Researcher: The target is an RNA-binding protein from Verrucomicrobiota.

Target sequence: MRHLIIDGYNVIHALKELREMLAFGIDAPAGRLVDFAKQIHDNEAIRVTVVFDGKDGSIDRPTPEASFSVIYAPADLSADGVIEQLVAQSKNPEDTTVVTQDFSIAQLVRAAHSFVIDAQAFRNWVDRSGVRQDAYMRKLKATKLDNHIDLENRPLI

Starting minibinder: NELKEEEREKLRKEIKEKLEYLAKNIVKAEVKYMREQAKEEKMSKKEFKKMLRSAYSSLAADFFEILKEFGLSEEQMKEVFKELSYLKKLAQ

Structure prediction before any mutation:
Amino acid sequence: MRHLIIDGYNVIHALKELREMLAFGIDAPAGRLVDFAKQIHDNEAIRVTVVFDGKDGSIDRPTPEASFSVIYAPADLSADGVIEQLVAQSKNPEDTTVVTQDFSIAQLVRAAHSFVIDAQAFRNWVDRSGVRQDAYMRKLKATKLDNHIDLENRPLI
Amino acid sequence: NELKEEEREKLRKEIKEKLEYLAKNIVKAEVKYMREQAKEEKMSKKEFKKMLRSAYSSLAADFFEILKEFGLSEEQMKEVFKELSYLKKLAQ
Repeated sequence: MRHLIIDGYNVIHALKELREMLAFGIDAPAGRLVDFAKQIHDNEAIRVTVVFDGKDGSIDRPTPEASFSVIYAPADLSADGVIEQLVAQSKNPEDTTVVTQDFSIAQLVRAAHSFVIDAQAFRNWVDRSGVRQDAYMRKLKATKLDNHIDLENRPLI
Repeated sequence: NELKEEEREKLRKEIKEKLEYLAKNIVKAEVKYMREQAKEEKMSKKEFKKMLRSAYSSLAADFFEILKEFGLSEEQMKEVFKELSYLKKLAQ
């Protein structure tokens, strides 16, 4: 598989573990989704693009050579529009897969001869792609917590 | 009984306060590190803000997982998240 495109906000709402983070804003579930996407990118050696809606018109454009990118869609285009452009501009549409629950986007993607998988299939793929992301998160937690967790070693209990 | 539940809630408040302190210090350390890295690499302001946003999103996801493991209430979790918000503001 050559290019995986992820409908960011749609997937966040579709996966319970990400959806429940929304109570604290979009940044936490977005970060977790990017971690999932990065794990697939690193372990499967395929191009991965995550697309989110932008809030204030910051224009992010994917570079042709970026193997991993996170795009915040311009105000006028939306995430759906960016996904449509990425699929329509693909030189290898039969090597492109889009992760979305959105019926309209799925129809457009399939009409362009690209593939669609749902959010749970993507989530299962993340699990099968392996151990590296878990090791990174454990290392981050251990490093950050150990540097400051001298507080936990104090006799406060 | 009621005393045991009161003791558990007191412990949760102490854990929340320690996690607030931890969040504050991690944010301070990360901002310092990223500013030094941005200076060394001569990053543009746009590149630096993108790095800050990525760092905030990752840290927020990590803290959600930690806070959930300790069984804090949603309101207690929001209080810890306020300490992370400084990094979000810098990224905007």

Modeller: All structures and binding effects here are computed predictions, not measurements.

Researcher: The binder's Leu22, in helix 1, has no steady target contact. What would you expect from Leu22Lys?

Modeller: Expect weaker binding, likely, than with the starting design, our incumbent. No reliable pose emerges. A charge replacing leucine may disturb the binder's own packing.

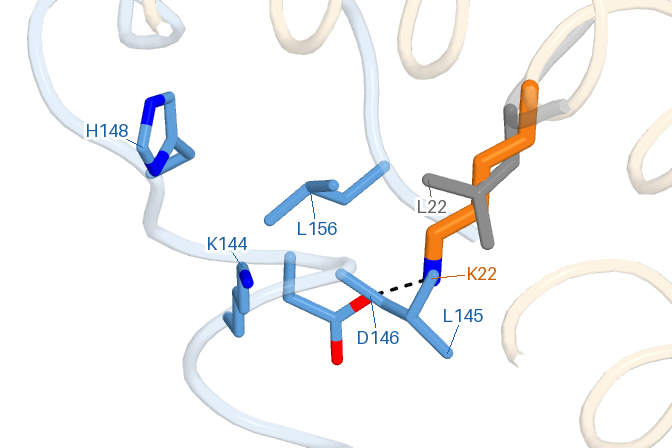
Leu22Lys near target Lys144, Leu145 and Asp146, with the old side chain gray, the new one orange and target residues blue. Only one of the repeated predictions is pictured each time, with dashes for its possible hydrogen bonds; a bond that most other predictions lack is treated as absent in the text.

Researcher: In binder helix 2, Ala61 rests against target Ala28 and Arg32, and Phe64 against Glu20, Met21 and Phe24. Claim: Ala61Trp with Phe64Val binds about as well as the incumbent. True or false?

Modeller: False; predicted binding is far worse, and the pose is uncertain. Tryptophan may crowd the interface while valine leaves a gap, but their effects cannot be separated.

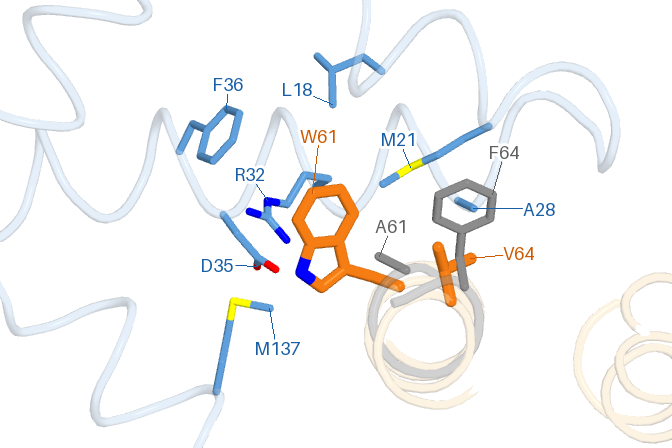
Ala61Trp and Phe64Val laid onto the earlier pose, near target Met21, Ala28 and Arg32.

Researcher: Binder Ser57, in helix 2, hydrogen-bonds to the backbone of target Asp27. True or false: Ser57His, paired with Leu22Glu away from any steady contact, binds less tightly.

Modeller: True, far less tightly in the prediction, with no dependable pose. Histidine may be too bulky beside that backbone, though charging position 22 could also contribute.

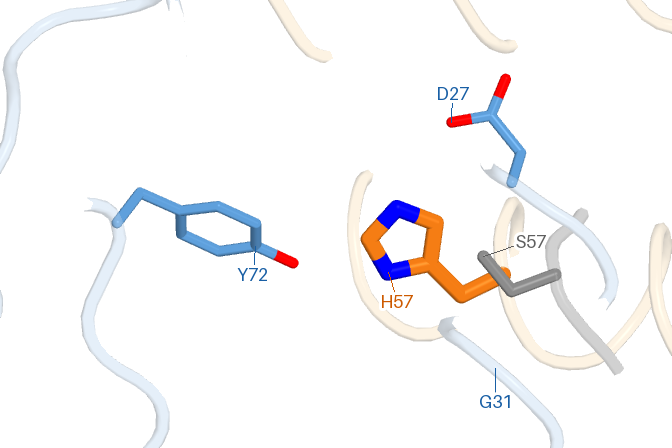
Ser57His near target Asp27, Gly31 and Tyr72.

Researcher: Binder Ile66, in helix 2, lacks a stable target contact. Explain whether Ile66Arg gains or loses affinity.

Modeller: It loses predicted affinity and cannot be placed confidently. Contacts don't explain this, though arginine might be unwelcome near the target's basic side chains.

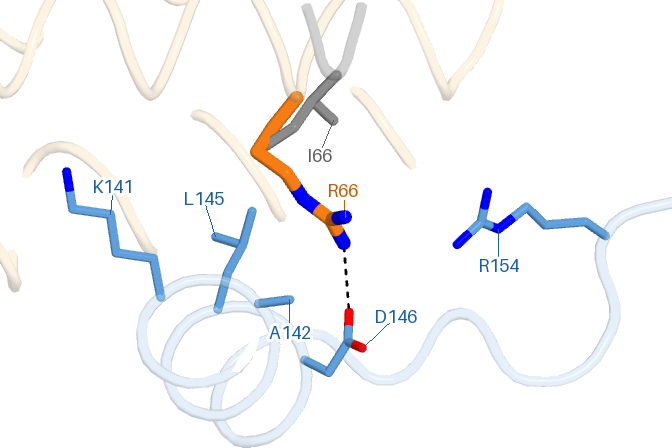
Ile66Arg near target Lys141, Leu145 and Arg154.

Researcher: What about Ala61Ser with Phe64Glu, changing the binder residues that cover target Ala28 and Phe24?

Modeller: Expect much weaker binding, with no trustworthy pose. Both mutations put polar groups against a largely nonpolar patch, and glutamate might repel target Glu20. Either could be responsible.

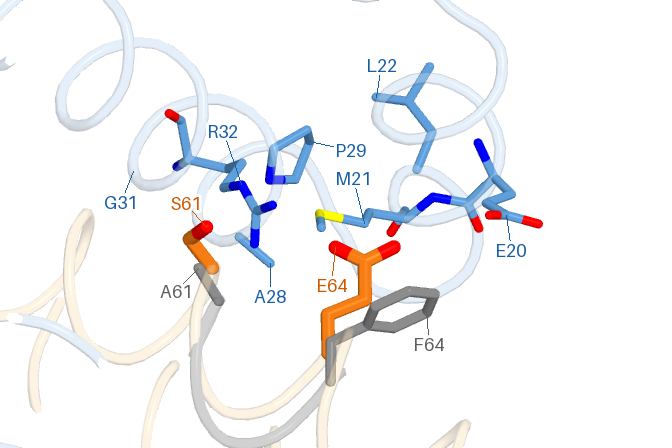
Ala61Ser and Phe64Glu laid onto the earlier pose, near target Glu20, Met21, Ala28 and Arg32.

Researcher: Binder Asp62, in helix 2, makes no steady contact. Claim: Asp62Val binds about as well as the incumbent.

Modeller: False; it is predicted to bind worse, and its placement is unclear. Losing a negative charge near the target's basic residues may matter, but that is an inference.

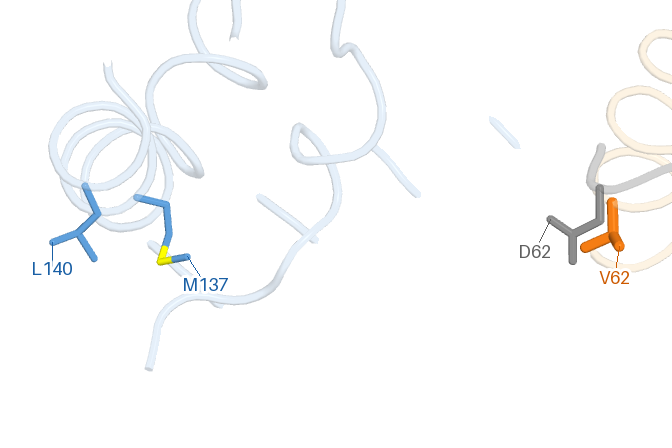
Asp62Val near target Met137 and Leu140.

Researcher: True or false: Ala61Leu alone, where the binder meets target Ala28 and Arg32, weakens binding.

Modeller: True, and the predicted loss is large, with no convincing pose. Even a nonpolar replacement is costly, suggesting that the helices lie too close here for a big side chain.

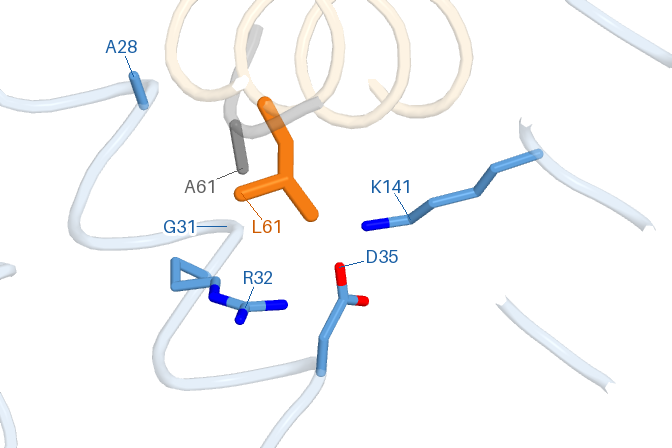
Ala61Leu near target Ala28, Gly31 and Arg32.

Researcher: Binder Lys68, in helix 2, forms a salt bridge with target Glu20. Does Lys68Arg gain or lose affinity?

Modeller: It loses predicted affinity, and the pose becomes uncertain. The charge is unchanged, so arginine's broader tip may fit less well.

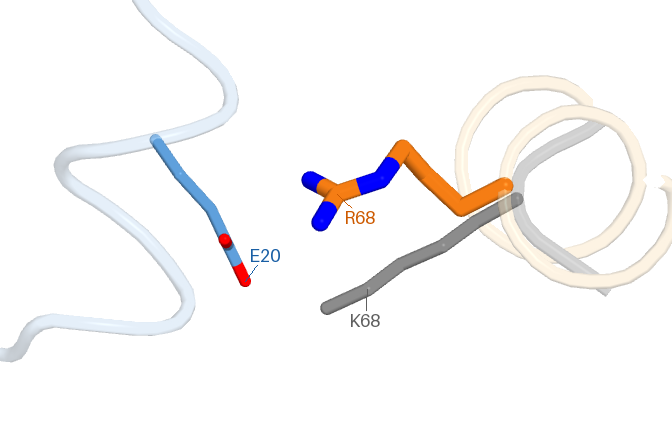
Lys68Arg laid onto the earlier pose, beside target Glu20.

Researcher: Binder Asn25, in helix 1, has no steady contact, while Met77, in helix 3, leans on target Phe24. What would you expect from Asn25Ala with Met77Gln?

Modeller: Probably weaker binding, and no pose is well supported. A polar amide may suit the aromatic ring less than methionine does, although Asn25Ala could share the blame.

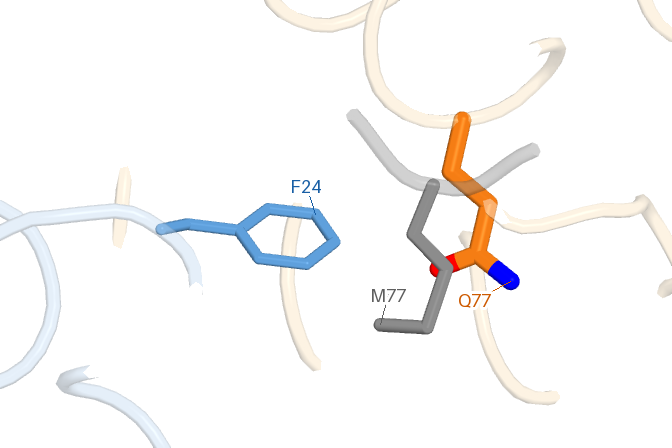
Met77Gln beside target Phe24.

Researcher: Binder Ile26, in helix 1, doesn't consistently touch the target. Claim: Ile26Val and the incumbent bind about equally.

Modeller: True, according to the prediction. The pose shifts, but valine makes no steady contact either, so losing a carbon seems harmless. The incumbent stays.

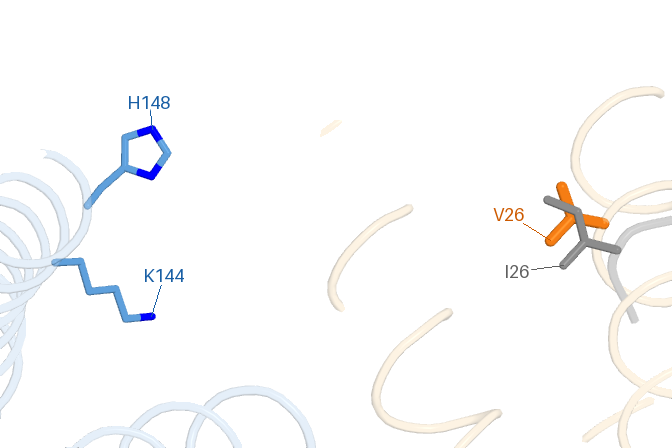
Ile26Val near target Lys144 and His148.

Researcher: Binder Tyr21, in helix 1, has no steady contact, and Lys46, in helix 2, only grazes target Ile59 and Asp60. True or false: Tyr21Phe with Lys46Tyr binds less tightly.

Modeller: False; predicted binding is roughly equal, so neither is kept. In a shifted pose, Phe21 stays unengaged, Tyr46 meets target Ser58, and binder Ser57 rests on Asp27. Binder Asp62 also approaches the like-charged target Asp35, perhaps offsetting the added packing.

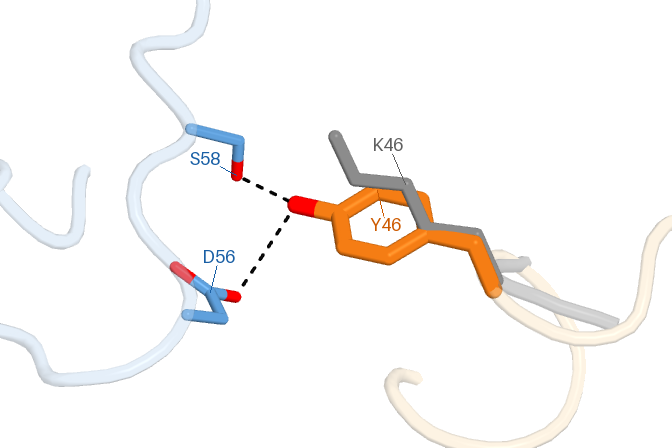
Lys46Tyr near target Asp56 and Ser58, with the old binder laid onto the new pose.

Researcher: Explain whether Ser57Asn, replacing the binder's hydrogen bond partner for the Asp27 backbone, gains or loses affinity.

Modeller: It loses predicted affinity, without a reliable pose. Asparagine can hydrogen-bond too, so its larger size is the likelier problem.

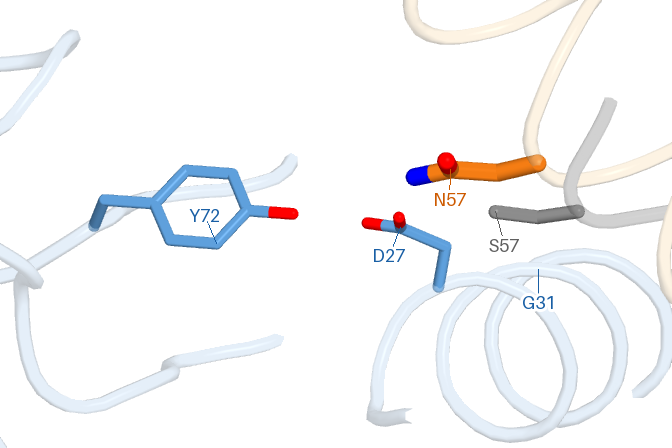
Ser57Asn near target Asp27, Gly31 and Tyr72.

Researcher: Binder Ser54, in helix 2, has no lasting target contact. What would you expect from Ser54Leu?

Modeller: Expect stronger binding, probably; this becomes the incumbent. Leucine packs against Val70 and Tyr72 on a target strand, plausibly covering nonpolar surface that serine could not. As the pose shifts, binder Lys50 reaches Tyr72 and hydrogen-bonds to the Val70 backbone, and binder Ala60 meets Asp27. The Ser57 hydrogen bond goes, as does the packing of binder Ala61 on Ala28 and Phe64 on Glu20.

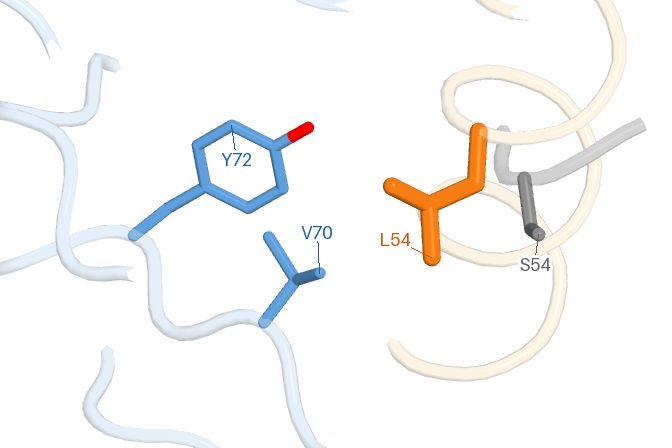
Ser54Leu beside target Val70 and Tyr72.

Researcher: Binder Lys16, in helix 1, makes no steady contact. Claim: adding Lys16Tyr leaves binding about equal.

Modeller: False; modelled binding is worse. The pose moves and tyrosine finds no stable partner, so the contacts offer no explanation.

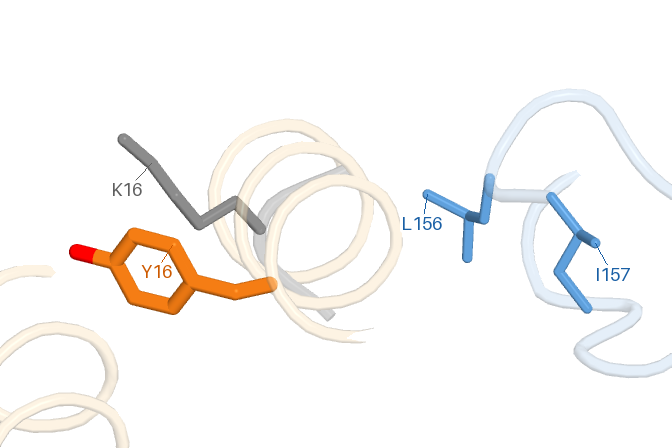
Lys16Tyr near target Leu156 and Ile157.

Researcher: Binder Lys13, in helix 1, has no steady contact, and Phe64 now rests on target Met21 and Phe24. True or false: Lys13Ile with Phe64Met binds less tightly.

Modeller: True, by a wide predicted margin. Ile13 stays unengaged and Met64 keeps both partners. With the pose shifted, binder Lys46 hydrogen-bonds to the backbone of target Ile59, while binder Ala60 leaves Asp27. Flexible methionine may fill the patch less well than a ring, but Lys13Ile could also matter.

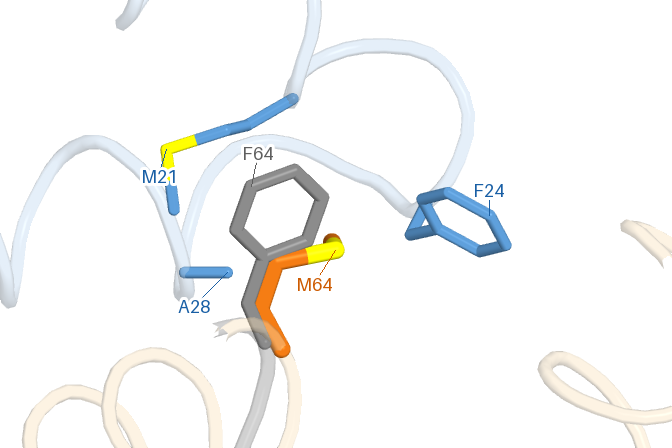
Phe64Met near target Met21, Phe24 and Ala28.

Researcher: Binder Leu11, in helix 1, lacks a steady contact, and Ser57 now just brushes target Asp27, Ala28 and Gly31. Does Leu11Glu with Ser57Gly gain or lose affinity?

Modeller: It gains predicted affinity, and both mutations join the incumbent. Glu11 has no steady partner, and Gly57 brushes the same residues. The pose adjusts: binder Lys46 hydrogen-bonds to target Ser58 and forms a salt bridge with Asp60, and binder Arg53 leaves Tyr72 to pair with Asp27. Binder Lys50 loses its packing on Asp60, as does Ala60 on Asp27. Glycine may ease a tight approach, consistent with the larger replacements, but neither mutation is tried alone.

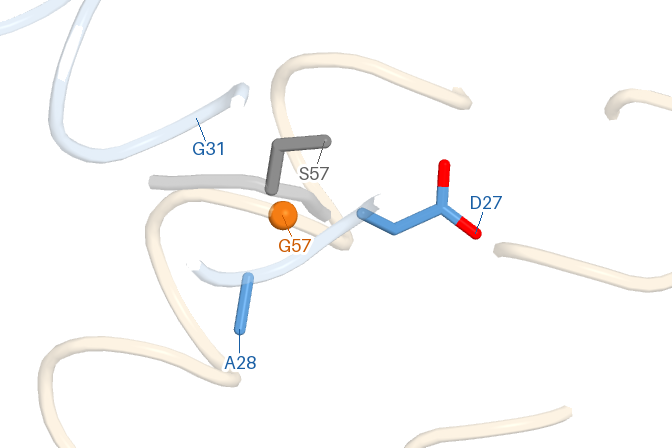
Ser57Gly near target Asp27, Ala28 and Gly31.

Researcher: The binder's Phe70, in helix 2, has no stable target contact. What would you expect from Phe70Tyr?

Modeller: Expect stronger binding, so it is carried forward. The contacts don't show why: tyrosine gains no steady partner, and the shifted pose loses the salt bridge from binder Lys46 to target Asp60.

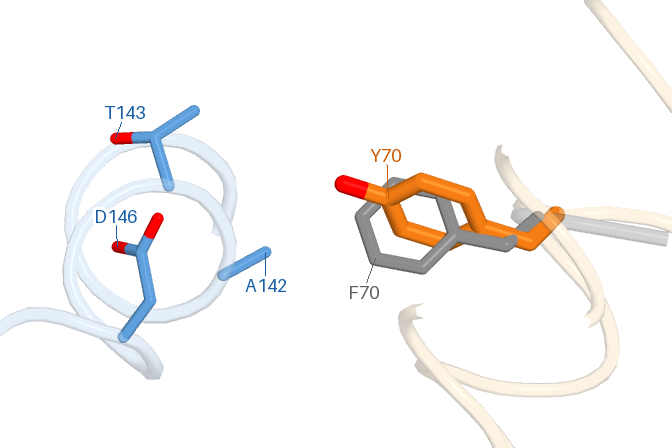
Phe70Tyr near target Ala142, Thr143 and Asp146.

Researcher: Binder Glu69, also in helix 2, has no steady contact. Claim: Glu69Lys and the incumbent bind about equally.

Modeller: True, as modelled, and the incumbent stays. Lys69 is likewise unengaged, which may be why reversing the charge matters little. The pose shifts and restores the Lys46 salt bridge without an evident benefit.

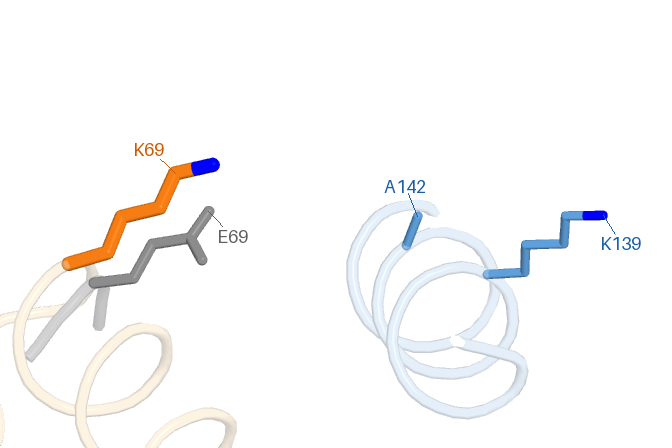
Glu69Lys near target Lys139 and Ala142.

Researcher: Which design is best overall?

Modeller: The one carrying Leu11Glu, Ser54Leu, Ser57Gly and Phe70Tyr. It is predicted to bind far better than the starting design, with a confidently modelled interface.

Final sequence: NELKEEEREKERKEIKEKLEYLAKNIVKAEVKYMREQAKEEKMSKKEFKKMLRLAYGSLAADFFEILKEYGLSEEQMKEVFKELSYLKKLAQ

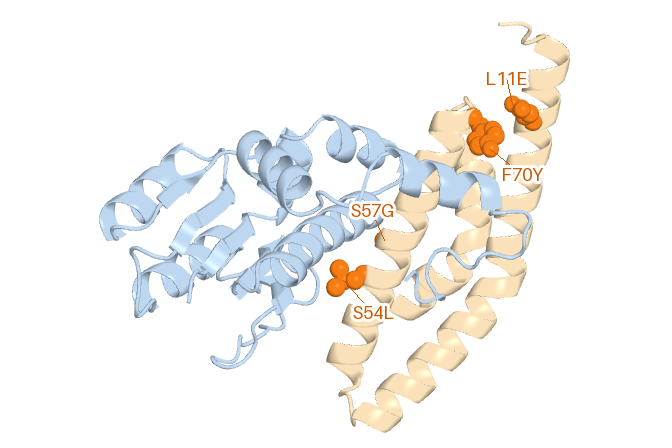
The final complex, with the target pale blue, the binder pale orange and side chains that differ from the start as orange spheres.

Researcher: What does this target want from a binder?

Modeller: The predictions favor a close-fitting helix between nonpolar patches. Binder Phe64 covers target Glu20, Met21 and Phe24, while Glu74, Met77, Lys78 and Phe81 from helix 3 gather around Phe24. At the other patch, binder Leu54 covers target Val34 and Val70 in the final pose. Between them, small side chains suit binder positions 57 and 61, with Ala60 and Ala61 against target Ala28 and Tyr56 against Asp27. Binder Ile66 adds packing on target Leu145.

Complementary charges surround this core: binder Lys68 pairs with target Glu20, Asp62 and Glu65 with Arg32, Lys50 with Asp60, and Lys18 with Asp146. Hydrogen bonds run from binder Lys46 to target Ser58, from Lys50 to the Val70 backbone, and from binder Ser58 to Asp35. Tyrosine is favored over phenylalanine at binder position 70, for unclear reasons.

The predictions argue against bulk at binder positions 57 and 61, valine at 62, arginine at 66 or 68, tyrosine at 16 and a charge at 22. Keeping Phe64 and Met77 looks prudent, although they are only replaced alongside other mutations.